# Shaping a minibinder for a sucrose phosphatase-like protein

The binder covers a largely helical surface on a sucrose phosphatase-like domain-containing protein from Bacillaceae. Alanine, leucine and tyrosine form a hydrophobic patch there, bordered by charged side chains and neighboring loops. All structures and binding effects described here come from computation, not measurement.

Target sequence: MKKCFASTDSTKALICFDFDETYFPHACEKGQLEDLHAMELYLNRISRQHHVKIAWVTGSDCNSLAGKMERARLTYMPHFIAANLGTELYQLTAGGELKQIYDWKKHLPVQEEFNQLVEDLIHMLSLDGIALQPQTMHGQSSYKKNYYYFPNEDDLAEVMHRIRQAAAAAKVGLNVNACNPLAGDPDGAYDVDFIPLRTGKRAAVQFLANHCMVEPSQIYAFGDSGNDLEMLRYAGNGFLVANATEEAKQKHSQVCGTPYAAGIRTTLQHFFI

Starting binder, 77 residues: DDFDEDELKPDPDTNTAEVNFKGHTLYIKEIPDEGTEGDDATATAYLFDENFDLIVSLDGYTLAKLDDEIRRYVASQ

Predicted structure:
């Protein structure tokens, strides 16, 4: 049913989008969706005319993406999807189905071994006085283990430092991001996600760039929050949307002029006419 | 040059149509209206210029009204 953006025999650039609050506006206001419809047409044109490939790079799983696509009335599928914080990579087939990229999948650890690493890590953090609560609101994933941290009066920066140190010692990848109540998460809490080492948004983008034989100077990336910063810094052309968090804006100076799709399209039009 | 109303019908795979009329390239995107079906089904058409800037949105549109809006827009250029 959904059609992929136009595809050509060569790839000269890769455009990578964080999905939530970057490509996809959670409010789905009429004006936001009008801008998104215009951006889809623009992305399809440049995919054909400039040999561009499009990737969504998201913390969401594919089922959640499908629901959001319906809410936004999206018409086009990207050429690639990096789902569950880049622990799963897919390419759109000619038949319109997503197929896992085998070369990415073969570098993942044995699932039971990864599960044990995370369980041991959670236990060690508990012994160190840091309690993480499993997320029950979002679906479970083979390689993304989701937790909440609820701050108390303890020094938040010190707690986060200790979590990062423990994950590094355990050789487990970590993503920490402030929860977004608009996405249904608890206000004032933090997402603490554990993923295999050498996965994540930046690692997924790096793999896709190599897969497409695209240099960083021809990678364009868009995001809205702190978990996008490594991806944006890896890309030669990394931008925050104007609606990005203030924390991210303090750490990354390239920002679109307006929010969401309108800002993205205007920014890309400086590179692709 | 001219077009007929059949040229305004969107491609079922992309829900879009491209119209070339008197040197202008325009794009139409159709979004079915929620909660309508059967004989009462309606849709919204979005009319974009060649740079994908919105010209007009037509709730519950007909091909005749879309035709009129295209001709009005082009005449005003």
């Amino acid at each position: 049913m959904k059609k992929c953006f136009a595809s050509t025999d060569s790839t000269k650039a890769l455009i990578c989008f964080d999905f939530d609050e970057t490509y996809f506006p959670h409010a789905c206001e009429k004006g936001q969706l009008e801008d998104l419809h215009a951006m889809e047409l623009y992305l399809n044109r440049i995919s054909r005319q400039h040999h561009v490939k499009i990737a969504w790079v998201t913390g969401s799983d594919c089922n959640s993406l499908a629901g959001k696509m319906e809410r936004a009335r999206l018409t086009y599928m990207p050429h690639f999807i990096a789902a569950n914080l880049g622990t799963e990579l897919y390419q759109l087939t000619a038949g319109g189905e997503l197929k896992q990229i085998y070369d990415w999948k073969k570098h993942l650890p044995v699932q039971e071994e990864f599960n044990q690493l995370v369980e041991d890590l959670i236990h060690m953090l508990s012994l160190d006085g840091i309690a993480l609560q499993p997320q029950t609101m979002h679906g479970q994933s083979s390689y993304k283990k989701n937790y909440y941290y609820f701050p108390n009066e303890d020094d938040l920066a010190e707690v986060m430092h200790r979590i990062r140190q423990a994950a590094a010692a355990a050789k487990v990848g970590l993503n920490v991001n402030a929860c977004n109540p608009l996405a249904g998460d608890p206000d004032g809490a933090y997402d603490v996600d554990f993923i295999p080492l050498r996965t994540g948004k930046r690692a997924a983008v790096q793999f896709l760039a190599n897969h497409c034989m695209v240099e960083p100077s021809q990678i364009y990336a868009f995001g809205d929050s702190g978990n996008d910063l490594e991806m944006l810094r890896y890309a030669g052309n990394g931008f925050l949307v104007a609606n990005a968090t203030e924390e991210a804006k303090q750490k990354h100076s390239q920002v679109c002029g307006t929010p969401y799709a309108a800002g993205i399209r205007t920014t890309l039009q400086h590179f692709f006419i | 040059d001219d077009f007929d109303e059949d040229e305004l019908k969107p491609d079922p795979d992309t829900n879009t149509a491209e119209v070339n009329f008197k040197g202008h390239t325009l794009y139409i995107k159709e979004i079915p209206d929620e909660g309508t079906e059967g004989d009462d089904a309606t849709a919204t058409a979005y009319l974009f210029d060649e740079n994908f800037d919105l010209i007009v949105s037509l709730d519950g549109y007909t091909l005749a009204k879309l035709d009129d809006e295209i001709r009005r827009y082009v005449a005003s250029q």

At the start, binder F48 and F52 lie over target A38 and L41, with F52 extending to target Y42 and R45. Binder K29 pairs with target E40, and binder D53 with target R265. Each trial makes one or two swaps in the template, meaning the best design so far, and is compared with it.

## D59E

What does D59E, a longer acid on the binder's fourth strand, do?

It is predicted to boost binding. Aspartate only grazes target K30, whereas glutamate, one carbon longer, forms a salt bridge with it. The added reach seems to outweigh the nearby negative charge of target E34. Other gains may contribute, including a salt bridge from binder E18 to target R48 and a hydrogen bond from binder K29 to the backbone of target R73. D59E joins the template.

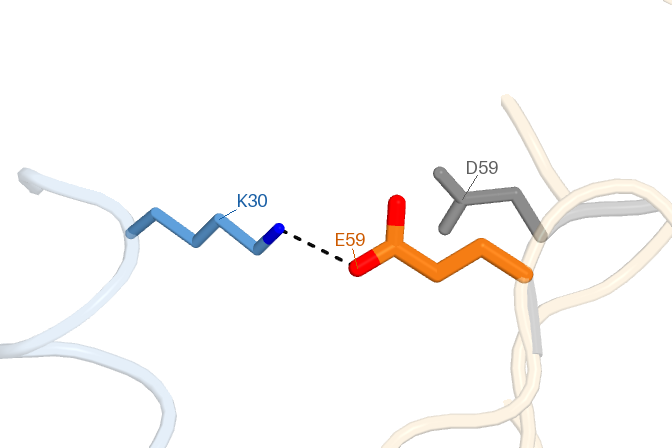
D59E beside target K30, with the old side chain in gray, the new one in orange and the target residue in blue. Dashes in these pictures mark polar contacts in a single prediction; a bond that most other predictions lack is treated as absent in the text.

## N15L

How does the binder fare with N15L on its first strand?

Predicted binding is far weaker. Asparagine has no lasting contact with the target, yet with hydrophobic leucine the binder cannot be placed reliably. The contacts do not explain this result, and the template keeps N15.

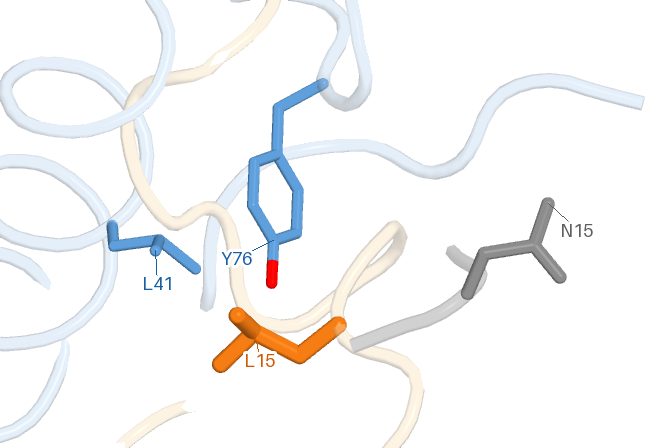
N15L, overlaid on the template's pose, with target L41 and Y76.

## K29N

What follows when K29N puts a short amide on the second strand?

The modelled interface deteriorates sharply. Lysine lies against target H37, forms a salt bridge with E40, and hydrogen-bonds to H37, T75 and the backbone of R73. Asparagine merely brushes target R73, probably lacking both the length and the charge for that network. The bridge from binder E18 to target R48 also disappears. K29 stays.

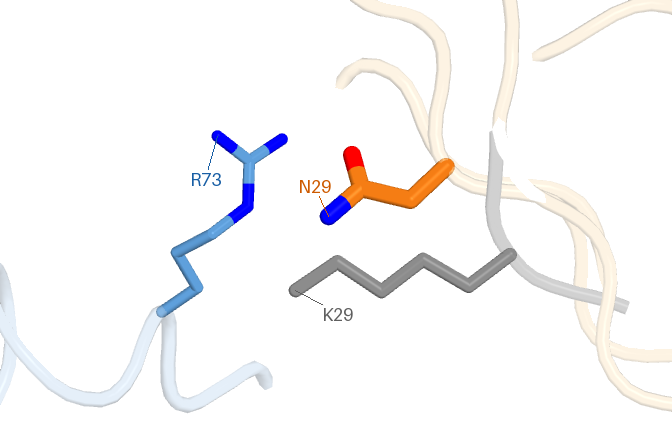
K29N with target R73, the template overlaid on the variant's pose.

## F52V

How does F52V, a small branched side chain in a binder loop, compare?

It scores far below the template. Phenylalanine rests against target L41, Y42, R45 and R265, and its backbone hydrogen-bonds to R265. Valine covers target A38, L41 and Y42 but loses both arginines, suggesting it is too small to span the site. Binder Y27 also loses its hydrogen bond to target R45, among other polar losses. The swap is dropped.

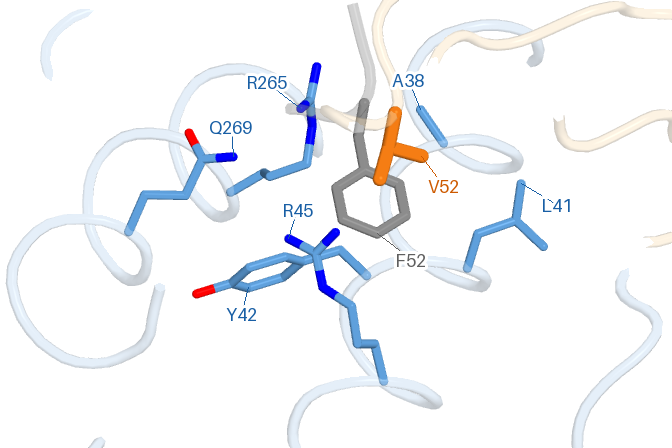
F52V among target A38, L41, Y42, R45, R265 and Q269.

## F52L

What about leucine at the same position, F52L?

This variant is predicted to bind more weakly, though the drop is smaller than with valine. Leucine retains target L41, Y42 and R45 and the backbone hydrogen bond to R265, but no longer nestles against that arginine. Some contacts elsewhere change too, but the pattern suggests that fuller coverage of this patch is favored. The template keeps F52.

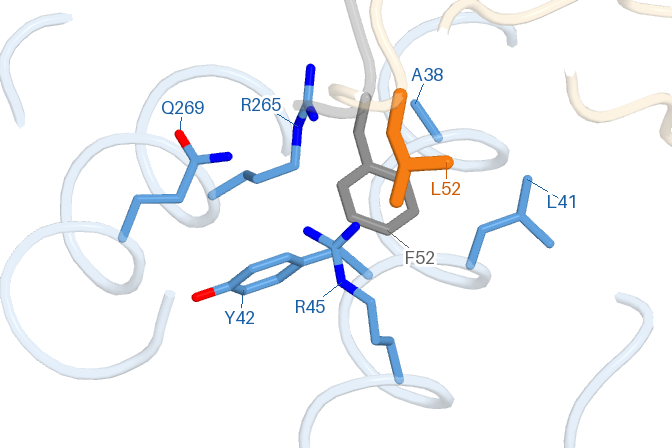
F52L among target A38, L41, Y42, R45, R265 and Q269.

## K29Q

What does a longer amide, K29Q, do on the second strand?

It is predicted to diminish binding greatly. Glutamine preserves the hydrogen bond to target T75 but gives up lysine's contacts with target H37, E40 and R73. Length and polarity alone appear insufficient, pointing to a role for the charged tip. Lysine remains.

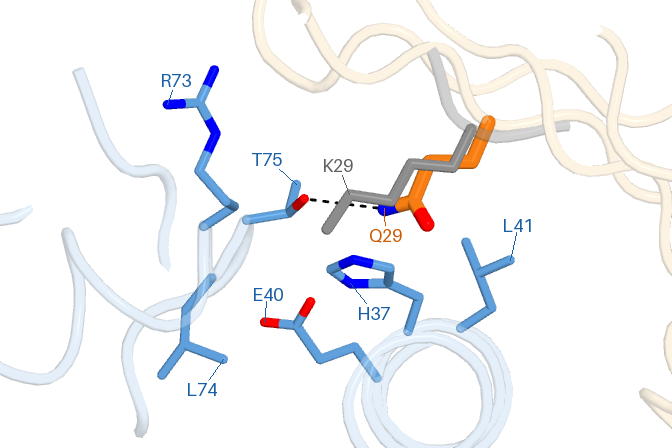
K29Q with target H37, E40, L41, R73, L74 and T75.

## T14W

How does T14W, a large aromatic in a binder loop, turn out?

The design scores far below the template. Threonine fits against target K3, T75 and Y76, while the tryptophan variant has no dependable modelled position on the target. The bulky ring may crowd a space suited to a small side chain. T14 is kept.

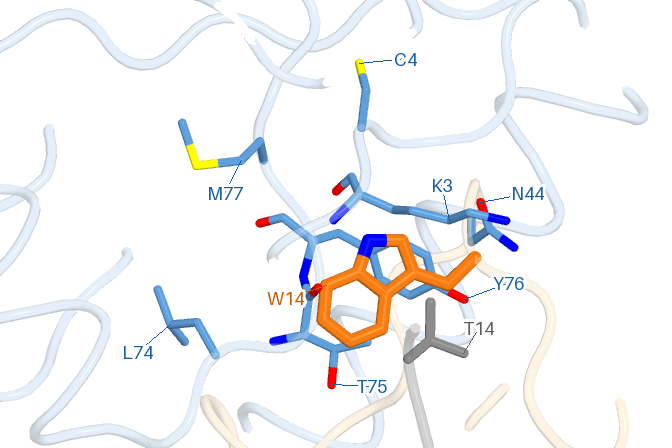
T14W, overlaid on the template's pose, with target K3, C4, N44, L74, T75, Y76 and M77.

## D13N

What happens when D13N removes a charge from that loop?

Predicted binding is about the same. Aspartate lies against target K3 and forms a salt bridge with it, whereas asparagine only skims target M1 and K3. That bridge seems to contribute little, as is common for charge pairs exposed to water. The template is unchanged.

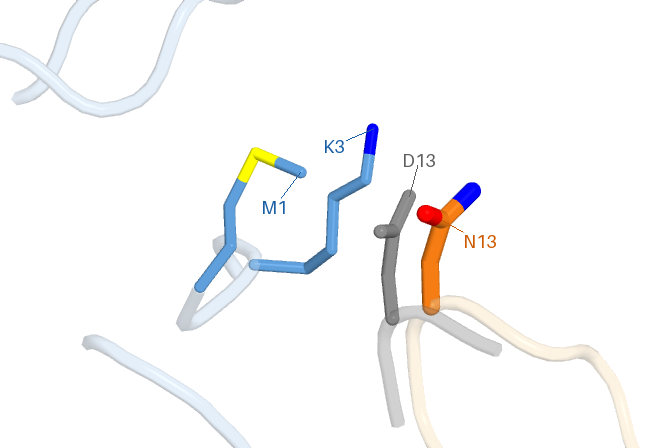
D13N beside target M1 and K3.

## E69W

What comes of E69W, from acid to aromatic in the binder's helix?

The variant is predicted to bind more tightly. Neither glutamate nor tryptophan makes steady contact with the target, so the contacts leave the gain unexplained. An indirect effect on the binder's fold or charge is possible. E69W is carried forward with D59E.

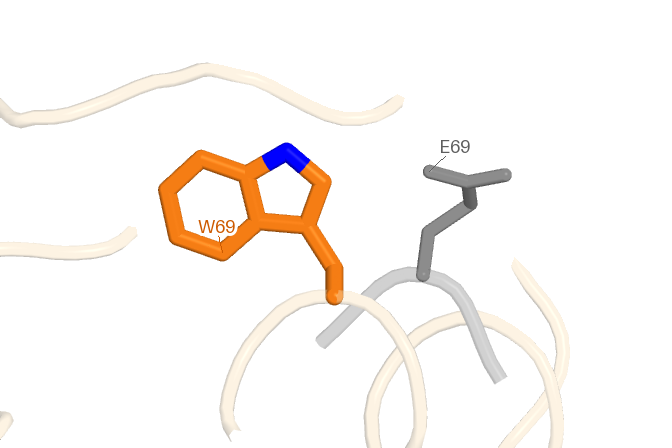
E69W, with the template overlaid on the variant's pose and no target residue close enough to draw.

## K29Y

How does an aromatic on the second strand, K29Y, perform?

Predicted binding is much weaker. In this template, lysine leans on target H37 and hydrogen-bonds to T75. Tyrosine instead settles against target R73 and T75, and the binder shifts. Binder T16 and Y27 find new contacts, but binder T14 leaves target T75 and Y76, and T16 leaves target L41. As with the amides, the replacement apparently cannot reproduce lysine's fit beside target H37. K29 is retained.

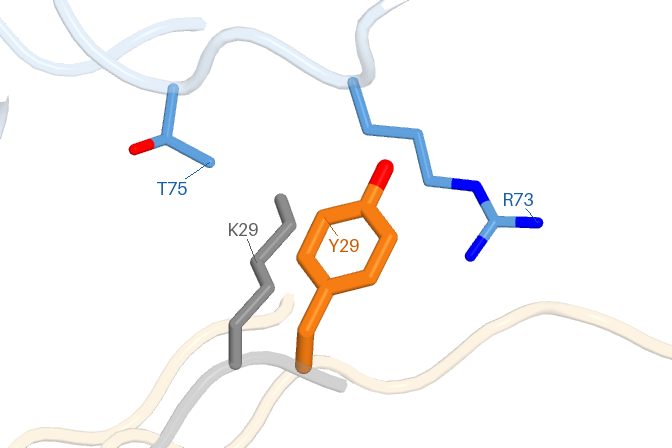
K29Y with target R73 and T75, the template overlaid on the variant's pose.

## Y46W and F52I

What do Y46W on the third strand and F52I in the following loop do together?

They are predicted to diminish binding severely. In the template, binder Y46 rests on target E34 and binder F52 spans target L41, Y42, R45 and R265. With both swaps, no reliable arrangement of the complex emerges. Harm from isoleucine would fit the valine and leucine results, but this trial cannot separate it from the effect of the larger ring at position 46. Neither swap is kept.

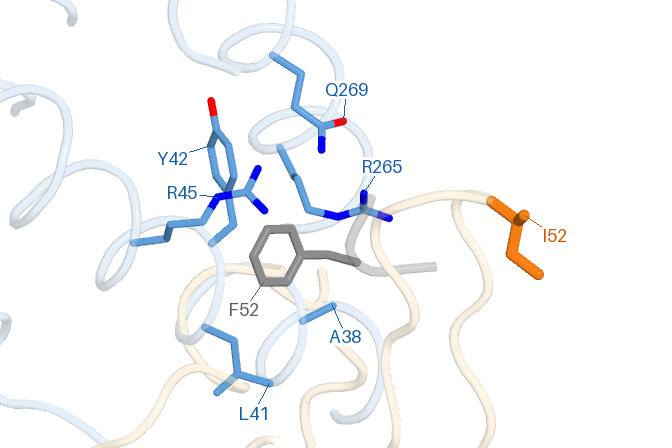
F52I, overlaid on the template's pose, with target A38, L41, Y42, R45, R265 and Q269.

## I31H and L54K

Where does pairing I31H on the second strand with L54K in a loop lead?

The modelled interface deteriorates greatly. Isoleucine sits against target H37 and R73, and histidine holds neither. At binder position 54, lysine turns leucine's glancing contact with target E34 into close packing and a salt bridge. Contacts also rearrange elsewhere, with binder T14 losing target T75 and Y76. Lost packing may outweigh the new charge pair, although neither swap is tested alone. Both are discarded.

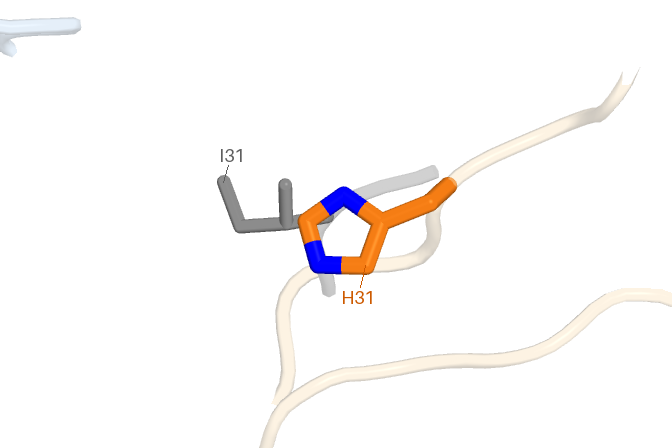
I31H, with the template overlaid on the variant's pose and no target residue close enough to draw.

## E30R and F48L

What is the effect of E30R on the second strand with F48L on the third?

Predicted binding is stronger. Binder position 30 reverses its charge but has no steady target contact either way. Leucine at position 48 covers target A38 and L41 just as phenylalanine does, so an aromatic ring seems unnecessary there. Binder T16 gains a hydrogen bond to target Y76, while the backbone of binder E50 loses one to target R45. These changes give no clear explanation, and neither swap can take the credit alone. Both enter the template.

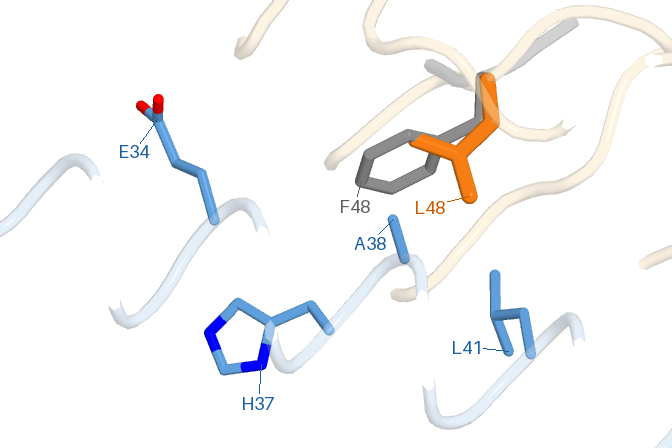
F48L with target E34, H37, A38 and L41.

## D13F and L48A

How does the template respond to D13F in a loop plus L48A on the third strand?

The variant is predicted to bind far more weakly. Aspartate lightly touches target M1 and K3, while phenylalanine finds no steady partner. Alanine loses leucine's hold on target A38 and L41. Binder Y27 gains contact with target L41 and binder S57 hydrogen-bonds to target E34, apparently without compensating. Uncovering the hydrophobic patch is a plausible cause, but D13F may share the blame. Neither swap is adopted.

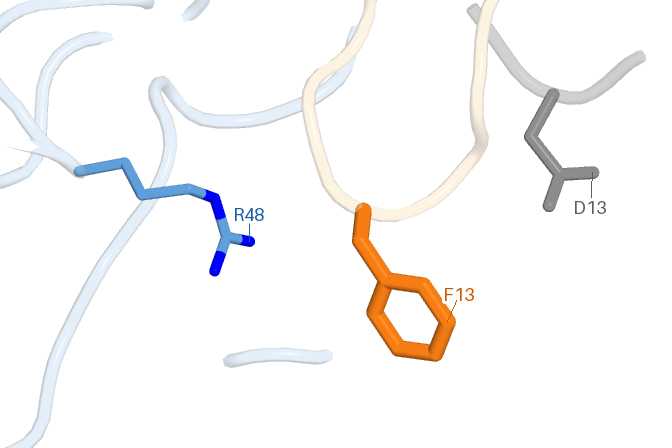
D13F with target R48, the template overlaid on the variant's pose.

## The design with E30R, F48L, D59E and E69W

The best design overall comes from the E30R and F48L trial and also carries D59E and E69W. It scores far above the start, and its interface is predicted with confidence.

Final sequence: DDFDEDELKPDPDTNTAEVNFKGHTLYIKRIPDEGTEGDDATATAYLLDENFDLIVSLEGYTLAKLDDWIRRYVASQ

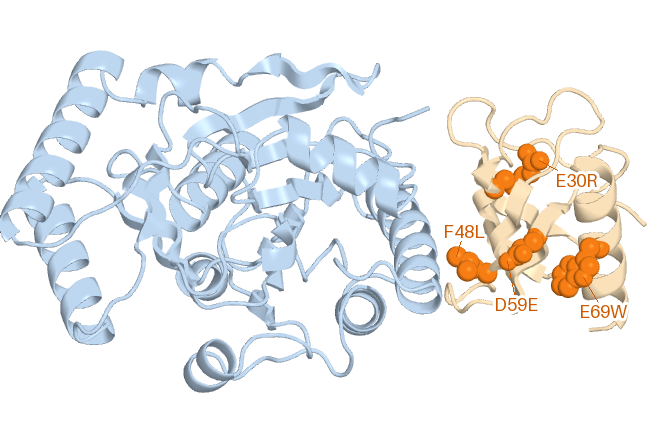
The whole final complex, with the target in pale blue, the binder in pale orange and side chains that differ from the start as orange spheres.

## What does this target want from a binder?

The predictions favor hydrophobic cover over target A38, L41 and Y42. At binder position 52, phenylalanine does best of the residues tried, extending to target R45 and R265. At position 48, leucine appears sufficient, while alanine loses contact. Beside this patch, the predictions strongly favor lysine at binder position 29, where it can engage target H37, E40, T75 and the backbone of R73. They also favor keeping the binder's small T14 and its N15 and, on less direct evidence, the hydrophobic I31 and aromatic Y46.

Around the edge, the favored designs offer acids to the target's basic residues, as in the modelled bridges from binder E18 to target R48, from D53 to target R265 and, when first introduced, from E59 to target K30. Not every charge pair counts: the one at binder D13 seems dispensable. Binder W69 and R30 accompany predicted gains without a clear role at the interface.

The predictions argue against shrinking binder F52, replacing K29 with a neutral side chain, putting tryptophan at position 14 or leucine at 15, and, more tentatively, giving up established packing for a new salt bridge.